A tryptophan, with its broad indole ring, stands out among the polar and aromatic side chains on the strands of the target, a DUF3127 domain-containing protein from the Bacteroidota/Chlorobiota group.

Target sequence: MANAFDITGTIQAIMDTTQVTDTFKKREFVLEIADGNYPQSIKFQVTQDRTALLDNYKLGNQVKVTFNLKGRQFQRKDGTVDYWLNLECWRIESVQAGGPDTGTTDYSQIQPAVAGNISDDLEDLPF

Starting design, a helical minibinder of 63 residues: SRKEEAAEYLINYLMDELGSPRAVWRYLRRKEGFSPRLIARAFKTVMGPYAEEVEELAEEDED

Predicted complex (target, then binder):
């Protein structure tokens, strides 16, 4: 609990799964988090079986992610000290966009007219 | 190399999970099958001055 946080944001990017070794895989995704006039694009990571969590989501979905703050000081080969940060996500939940009311909100579609996504299942358009 | 980059990633990730360089070394050797020399190089890249702890591990593993 002390190192677990959550935040709501809009999925801005989902990267392909990276097979780090034969037995370890990871996947990164980016949330856009509202911050007044300056939204933040924050990269999160899932590992192992959790990489499949993102298969249920697409760009523009609003989600609540639960994650741990992980970081470590390290030294690069040139001798300089650097720091890495890992926002390790272990839970993703839909917010509004994944519920039964998705057809009633404009932002749940992220203007799918660009991709035509809304025409596959539901035809939110009057046709 | 790709294997060295993978080891570097896992060192960063696992150090927090396993809590010690020795535990991470063991994981990389036994679970992932990396060579002692590759692990030592990856630790040096990731930890720099702290990599001296792992030189002993490499010597123990080779012996």
């Amino acid at each position: 609990m002390a190192n677990a946080f959550d935040i709501t944001g809009t999925i801005q990017a989902i990267m392909d799964t990276t097979q780090v070794t034969d037995t370890f895989k990871k996947r990164e995704f980016v949330l856009e988090i509202a911050d007044g006039n300056y939204p933040q694009s924050i990269k999160f990571q899932v590992t192992q079986d959790r990489t499949a969590l993102l298969d249920n989501y697409k760009l523009g979905n609003q989600v609540k992610v639960t994650f741990n703050l992980k970081g470590r000081q390290f030294q690069r080969k040139d001798g300089t000290v650097d720091y890495w940060l890992n926002l390790e996500c272990w839970r993703i939940e839909s917010v509004q966009a994944g519920g039964p009311d998705t057809g009633t909100t404009d932002y749940s579609q992220i203007q799918p007219a660009v991709a035509g996504n809304i025409s596959d299942d539901l035809e939110d358009l009057p046709f | 190399s790709r294997k060295e980059e993978a080891a570097e990633y896992l060192i960063n990730y696992l150090m927090d999970e396993l809590g010690s360089p020795r535990a991470v070394w063991r994981y990389l050797r036994r679970k992932e099958g990396f060579s002692p020399r590759l692990i030592a190089r990856a630790f040096k890249t990731v930890m720099g001055p702290y990599a001296e702890e792992v030189e002993e591990l490499a010597e123990e593993d080779e012996d």

Every structure and outcome here comes from a prediction model, and none from a laboratory measurement. Each round mutates the best design so far, called the parent. Mutations come in groups, so an outcome belongs to the whole group. The starting design has no dependable position on the target, and so no contacts that can be assigned.

Round 1 makes L10D in the binder's first helix and E32R in its second, adding one charge and reversing another. Computed binding goes down. The model cannot place this variant either, which leaves the cause unknown.

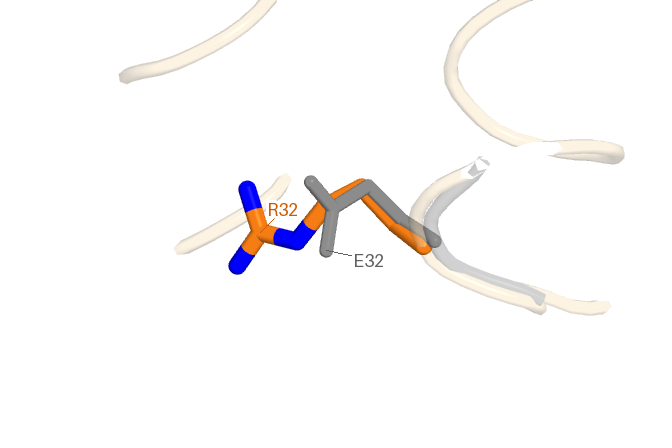
The E32R site, with no target residue near enough to draw; close-ups show old side chains in gray, new ones in orange and target residues in blue. Only one of the repeated predictions is pictured each time, with dashes for its possible hydrogen bonds; a bond that most other predictions lack is treated as absent in the text.

Round 2 puts two large rings and an acid on the first helix with N12F, Y13W and M15E. Computed binding again goes down, and no reliable interface emerges to explain it.

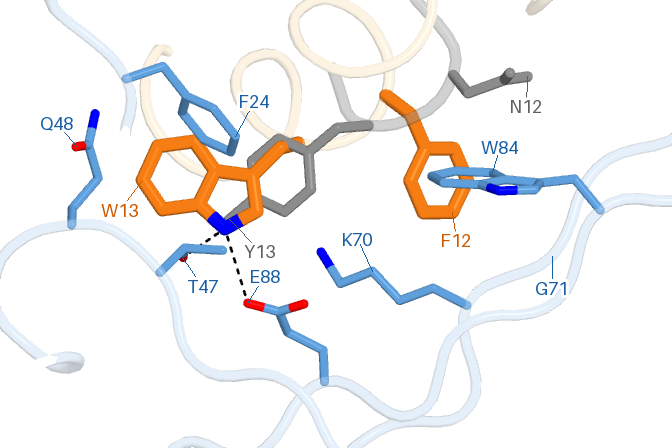
Y13W and N12F with the target's Phe24, Lys70, Trp84 and Glu88.

In round 3, N12L replaces an amide with a hydrocarbon, E32K reverses a charge, and K44Y adds a ring to the third helix. The result is lower computed binding, with the binder's placement still uncertain.

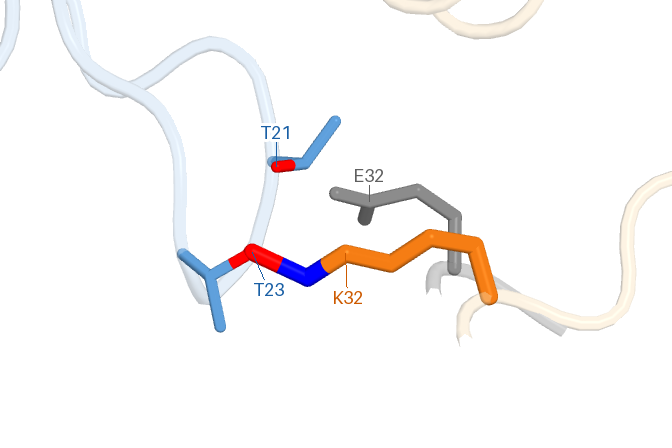
E32K with the target's Thr21 and Thr23.

Round 4 removes a hydroxyl with Y13F and an acid with E32S, while P49L frees the backbone of the loop after the third helix. Computed binding falls, and there are no trustworthy contacts to interpret.

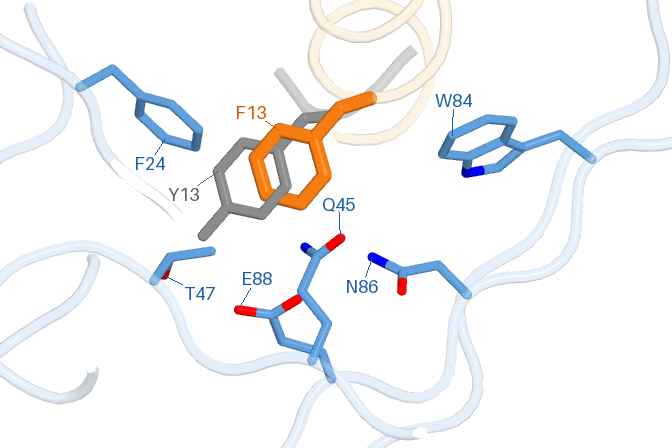
Y13F with the target's Phe24, Gln45, Trp84 and Glu88.

Round 5 pairs Y13L, which gives up an aromatic ring, with E32G, which deletes a side chain. Down goes computed binding once more. Glycine tends to weaken helices, but without a settled pose that is only a guess at the cause.

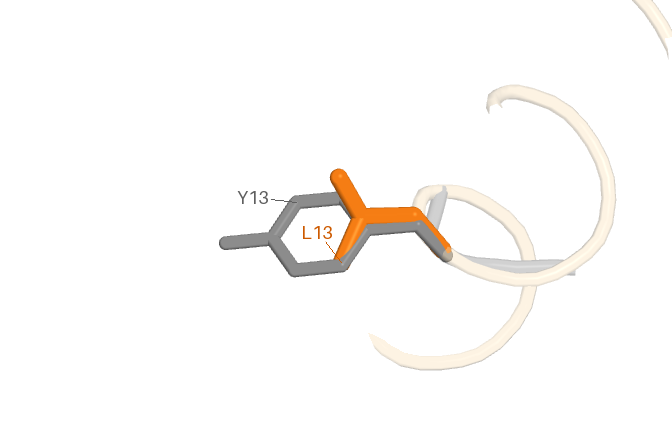
The Y13L site, with no target residue near enough to draw.

Round 6 makes milder changes to the first helix: E4Q and E17Q neutralize acids, and L10M exchanges one nonpolar chain for another. Computed binding holds about level. The pose remains unresolved, and the starting design stays the parent.

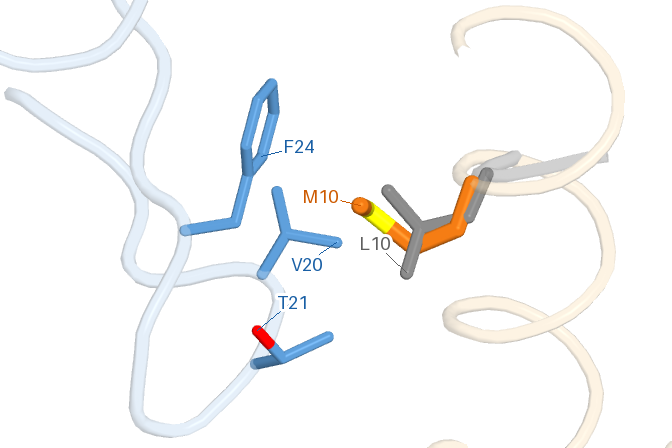
L10M with the target's Val20, Thr21 and Phe24.

Round 7 tries N12H in the first helix and T45N in the third, where neither old residue has a known partner. Computed binding goes up, and a definite interface appears. The binder's His12 rests against the target's Phe74 and Trp84 and hydrogen-bonds to Arg72, while the backbone of its Asn45 hydrogen-bonds to that of the target's Lys77. Histidine is both flat and polar, which plausibly suits a spot where rings adjoin an arginine. This variant becomes the parent.

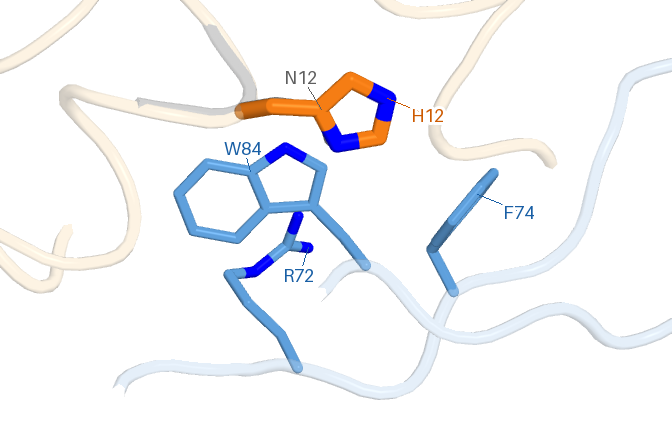
N12H with the target's Arg72, Phe74 and Trp84.

Round 8 alters the end of the third helix and its loop with V46A, M47N and P49F. In the parent, Val46 and Met47 only graze the target around Phe74 and Gln75, and Pro49 lies against Gln75. Computed binding goes up sharply. Ala46 remains peripheral, but Asn47 meets the target's Phe74 and hydrogen-bonds to the backbone of Gln75, and Phe49 spreads across Gln73, Phe74 and Gln75. A short amide and a broad ring probably fit this strand more closely than the old pair. All three mutations are carried forward.

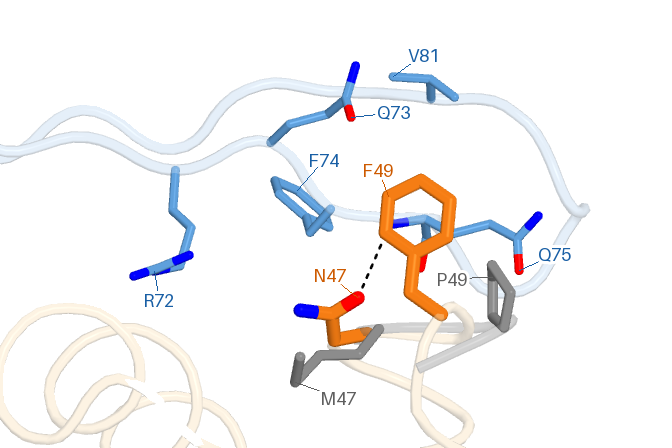
P49F and M47N with the target's Gln73, Phe74 and Gln75.

Round 9 shortens two side chains with M15S and E32A. The binder's Met15 lies along the target's Arg72 and forms a backbone hydrogen bond to it; Glu32 hydrogen-bonds to the target's Thr21 and Thr23. Computed binding goes down. Ser15 and Ala32 still touch Arg72 and Thr21, respectively, but those hydrogen bonds are gone, and the binder's Asn47 loses its hold as well. The lost polar contacts are a likely cause.

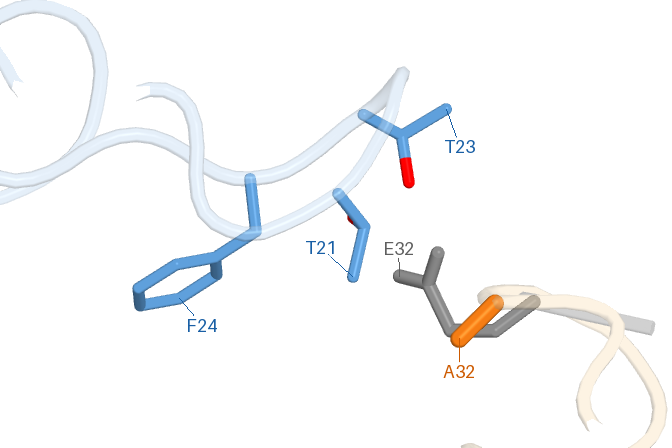
E32A with the target's Thr21, Thr23 and Phe24.

Round 10 combines H12L, E32D and F49A. The parent's His12 sits on the target's Phe74 and Trp84, Glu32 reaches the threonine pair, and Phe49 covers Gln73 through Gln75. Computed binding drops steeply. Leu12 keeps Trp84 but trades Phe74 for Arg72, Asp32 finds no lasting partner, and Ala49 offers only a backbone hydrogen bond to Gln75. Less ring contact and an acid with shorter reach could both contribute.

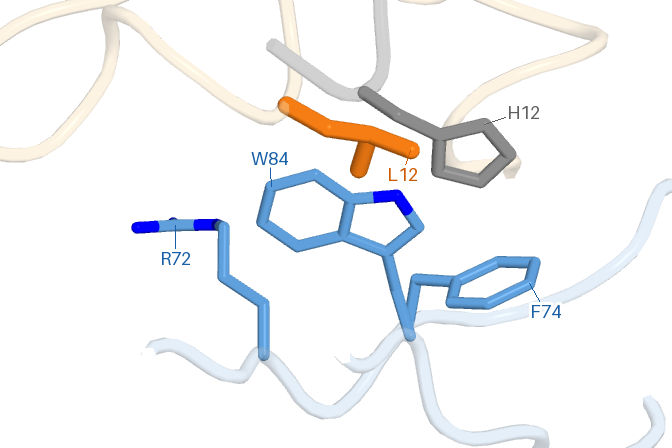
H12L with the target's Arg72, Phe74 and Trp84.

Round 11 introduces longer amides with D16Q and N47Q. The binder's Asp16 leans on the target's Lys70, and Asn47 engages Phe74 and the Gln75 backbone. Computed binding goes down. Gln16 gains hydrogen bonds to the target's Asn86 and Glu88, but Gln47 merely brushes its strand. The extra length may spoil the loop's fit, and new hydrogen bonds need not repay the cost of displacing water.

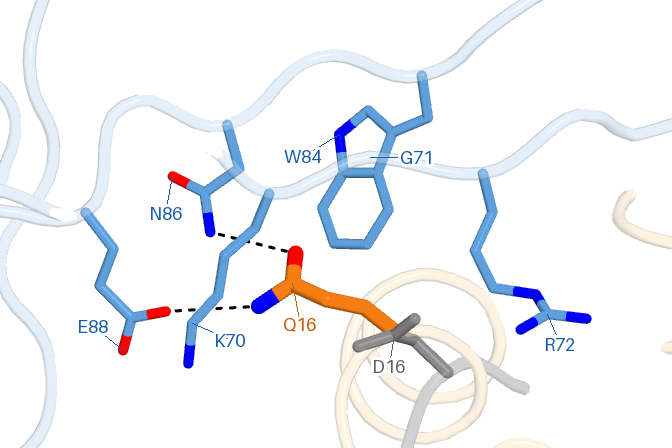
D16Q with the target's Lys70, Trp84, Asn86 and Glu88.

Round 12 makes D16A and K44R, replacing the acid beside the target's Lys70 and a lysine that only skims its Lys77. Computed binding goes up by a wide margin. Ala16 nestles against the target's Gly71 and Trp84, while Arg44 stays as marginal as the lysine. The binder's Tyr50 gains a hydrogen bond to the target's Arg72, and its Tyr13 loses one to Thr47. A small, helix-favoring methyl group may let the first helix settle closer, though the mutations are not tested apart. Both pass into the new parent.

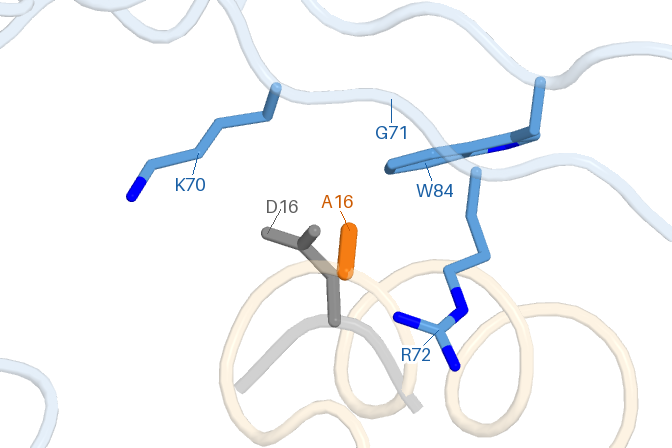
D16A with the target's Lys70, Gly71, Arg72 and Trp84.

Round 13 brings together Y9V, E17D and F49Y. In the first helix, Tyr9 lies on the target's Val20, Phe24 and Lys26 and hydrogen-bonds to Gln45; Glu17 forms a salt bridge with Lys70 and touches Leu122. Phe49 covers its usual strand. Computed binding goes down heavily. Val9 reaches only Val20, Asp17 keeps the salt bridge but loses the packing, and the binder's Tyr13 shifts from the target's Glu88 toward Lys26 and Gln45. Since Tyr49 preserves the ring contacts and adds a hydrogen bond to Gln73, suspicion falls mainly on the first helix.

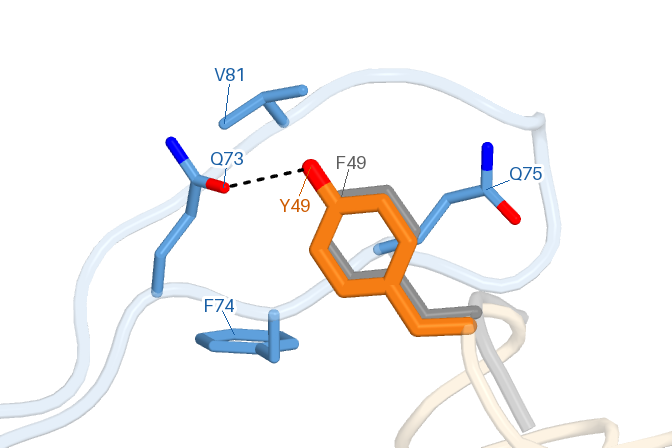
F49Y with the target's Gln73, Phe74, Gln75 and Val81.

In round 14, L10Q replaces a leucine resting on the target's Phe24, and A46G trims a residue at the fringe of Phe74 and Gln75. Computed binding declines. Gln10 still touches Phe24 and adds Thr21, and Gly46 stays at the fringe, so the contacts give no clear explanation. A polar group beside a ring, or a loosened helix end, might be responsible.

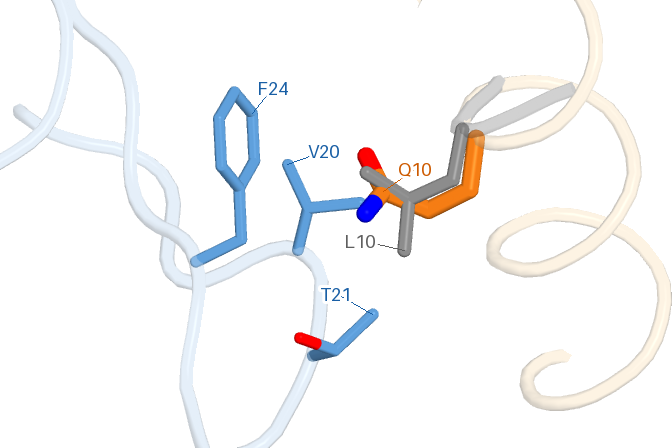
L10Q with the target's Val20, Thr21 and Phe24.

Round 15 makes Y9T, E32T and N45D, one in each helix. The old residues engage the target's Phe24 patch, its threonine pair and its Lys77, respectively. Computed binding goes down a long way, and the model can no longer place the binder reliably. Disturbing several separate anchors at once probably leaves too little to fix the pose.

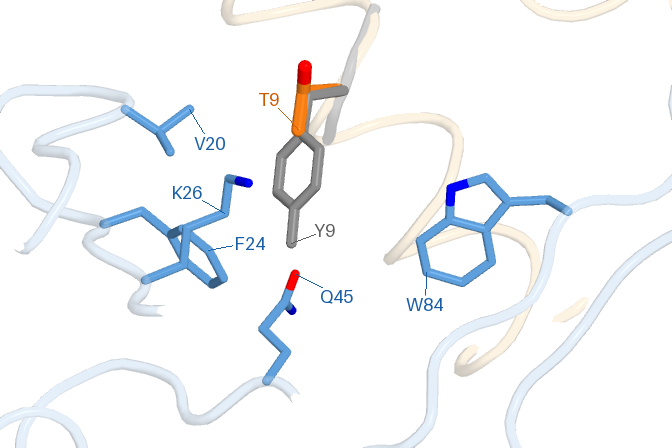
Y9T with the target's Val20, Phe24, Lys26 and Gln45.

Round 16 tests Y13N, E17S and F49Y. The binder's Tyr13 contacts the target's Phe24, Thr47 and Trp84 and hydrogen-bonds to Glu88; Glu17 pairs with Lys70, and Phe49 lies over Gln73 through Gln75. A large fall in computed binding follows. Asn13 retains only Trp84 and finds a hydrogen bond to Gln45, while Ser17 reduces the salt bridge to a hydrogen bond. Tyr49 again keeps its strand, though the binder's Asn45 lets go of the target's Lys77. The smaller side chains on the first helix seem the likelier cause.

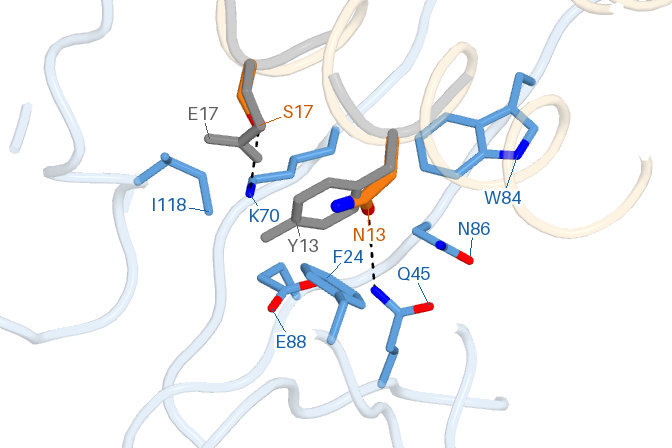
Y13N and E17S with the target's Phe24, Gln45, Lys70, Trp84 and Glu88.

Round 17 removes two rings with Y27L and F49A. Tyr27, in the binder's second helix, touches the target's Leu125, and Phe49 spans Gln73 through Gln75. Computed binding goes down. Leu27 keeps Leu125 and adds Phe127, whereas Ala49 is left with a backbone hydrogen bond to Gln75, which points toward the lost packing in the loop.

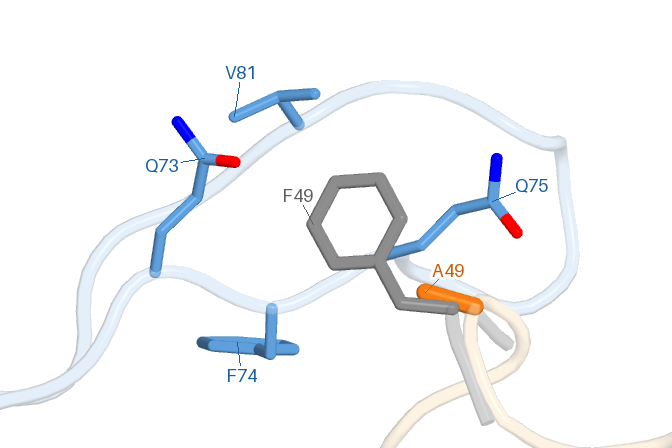
F49A with the target's Gln73, Phe74, Gln75 and Val81.

Round 18 adds a hydroxyl with A6S, where the binder's first helix meets the target's Val20, and makes the strand-covering ring a branched chain with F49I. Computed binding comes out lower. Ser6 keeps its contact and hydrogen-bonds to the Val20 backbone, but Ile49 reaches only Gln73 and Phe74. Isoleucine may cover the strand less well than a flat ring.

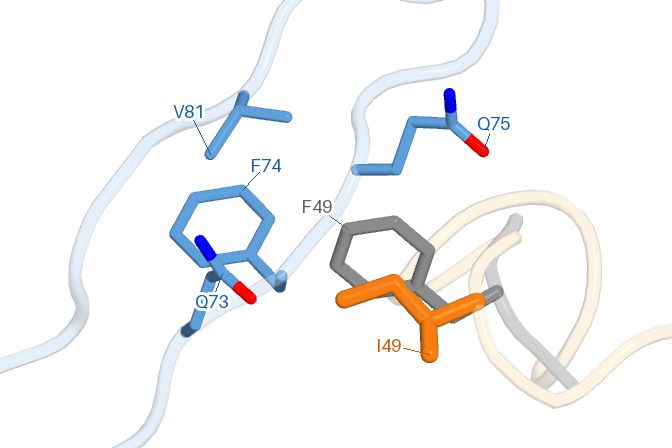
F49I with the target's Gln73, Phe74, Gln75 and Val81.

Round 19 makes R44M and F49M, replacing the arginine that skims the target's Lys77 and the ring over Gln73 through Gln75. Computed binding goes down markedly. Neither methionine keeps a steady contact, and the binder's Asn47 releases the target's Phe74 and Gln75. This suggests that the ring helps seat the whole loop, although the lost arginine may also matter.

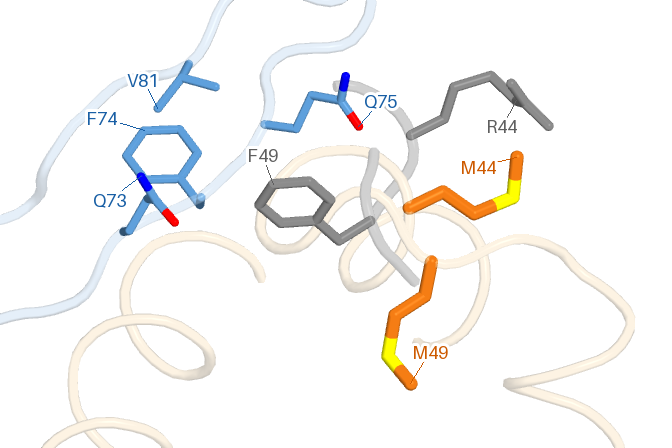
F49M and R44M with the target's Gln73, Phe74, Gln75 and Val81.

The best design is therefore the one from round 12, carrying N12H, D16A, K44R, T45N, V46A, M47N and P49F. Its interface is predicted with confidence, and its computed binding is far above that of the start.

Final design: SRKEEAAEYLIHYLMAELGSPRAVWRYLRRKEGFSPRLIARAFRNANGFYAEEVEELAEEDED

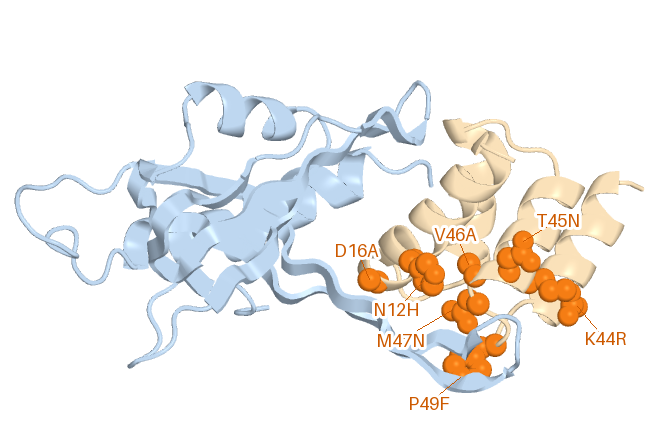
The final complex, with the target in pale blue, the binder in pale orange and the side chains that differ from the start as orange spheres.

For this target, the predictions favor a first helix that presents rings to the target's Phe24, Phe74 and Trp84: tyrosines at binder positions 9 and 13, which both pack and hydrogen-bond, and histidine at 12. Around them, the preferred residues are leucine at 10, methionine at 15 along the target's Arg72, and a small alanine at 16 against Gly71 and Trp84. Glutamates at binder positions 17 and 32 have the reach to meet the target's Lys70 and its Thr21 and Thr23. Farther along the binder, asparagines at 45 and 47 and phenylalanine at 49 hold the target's Lys77 and the strand from Gln73 to Gln75.

With the caution that no mutation is tested alone, the predictions argue against shrinking the rings, shortening the glutamates, lengthening Asn47, or giving up close packing for an extra hydrogen bond.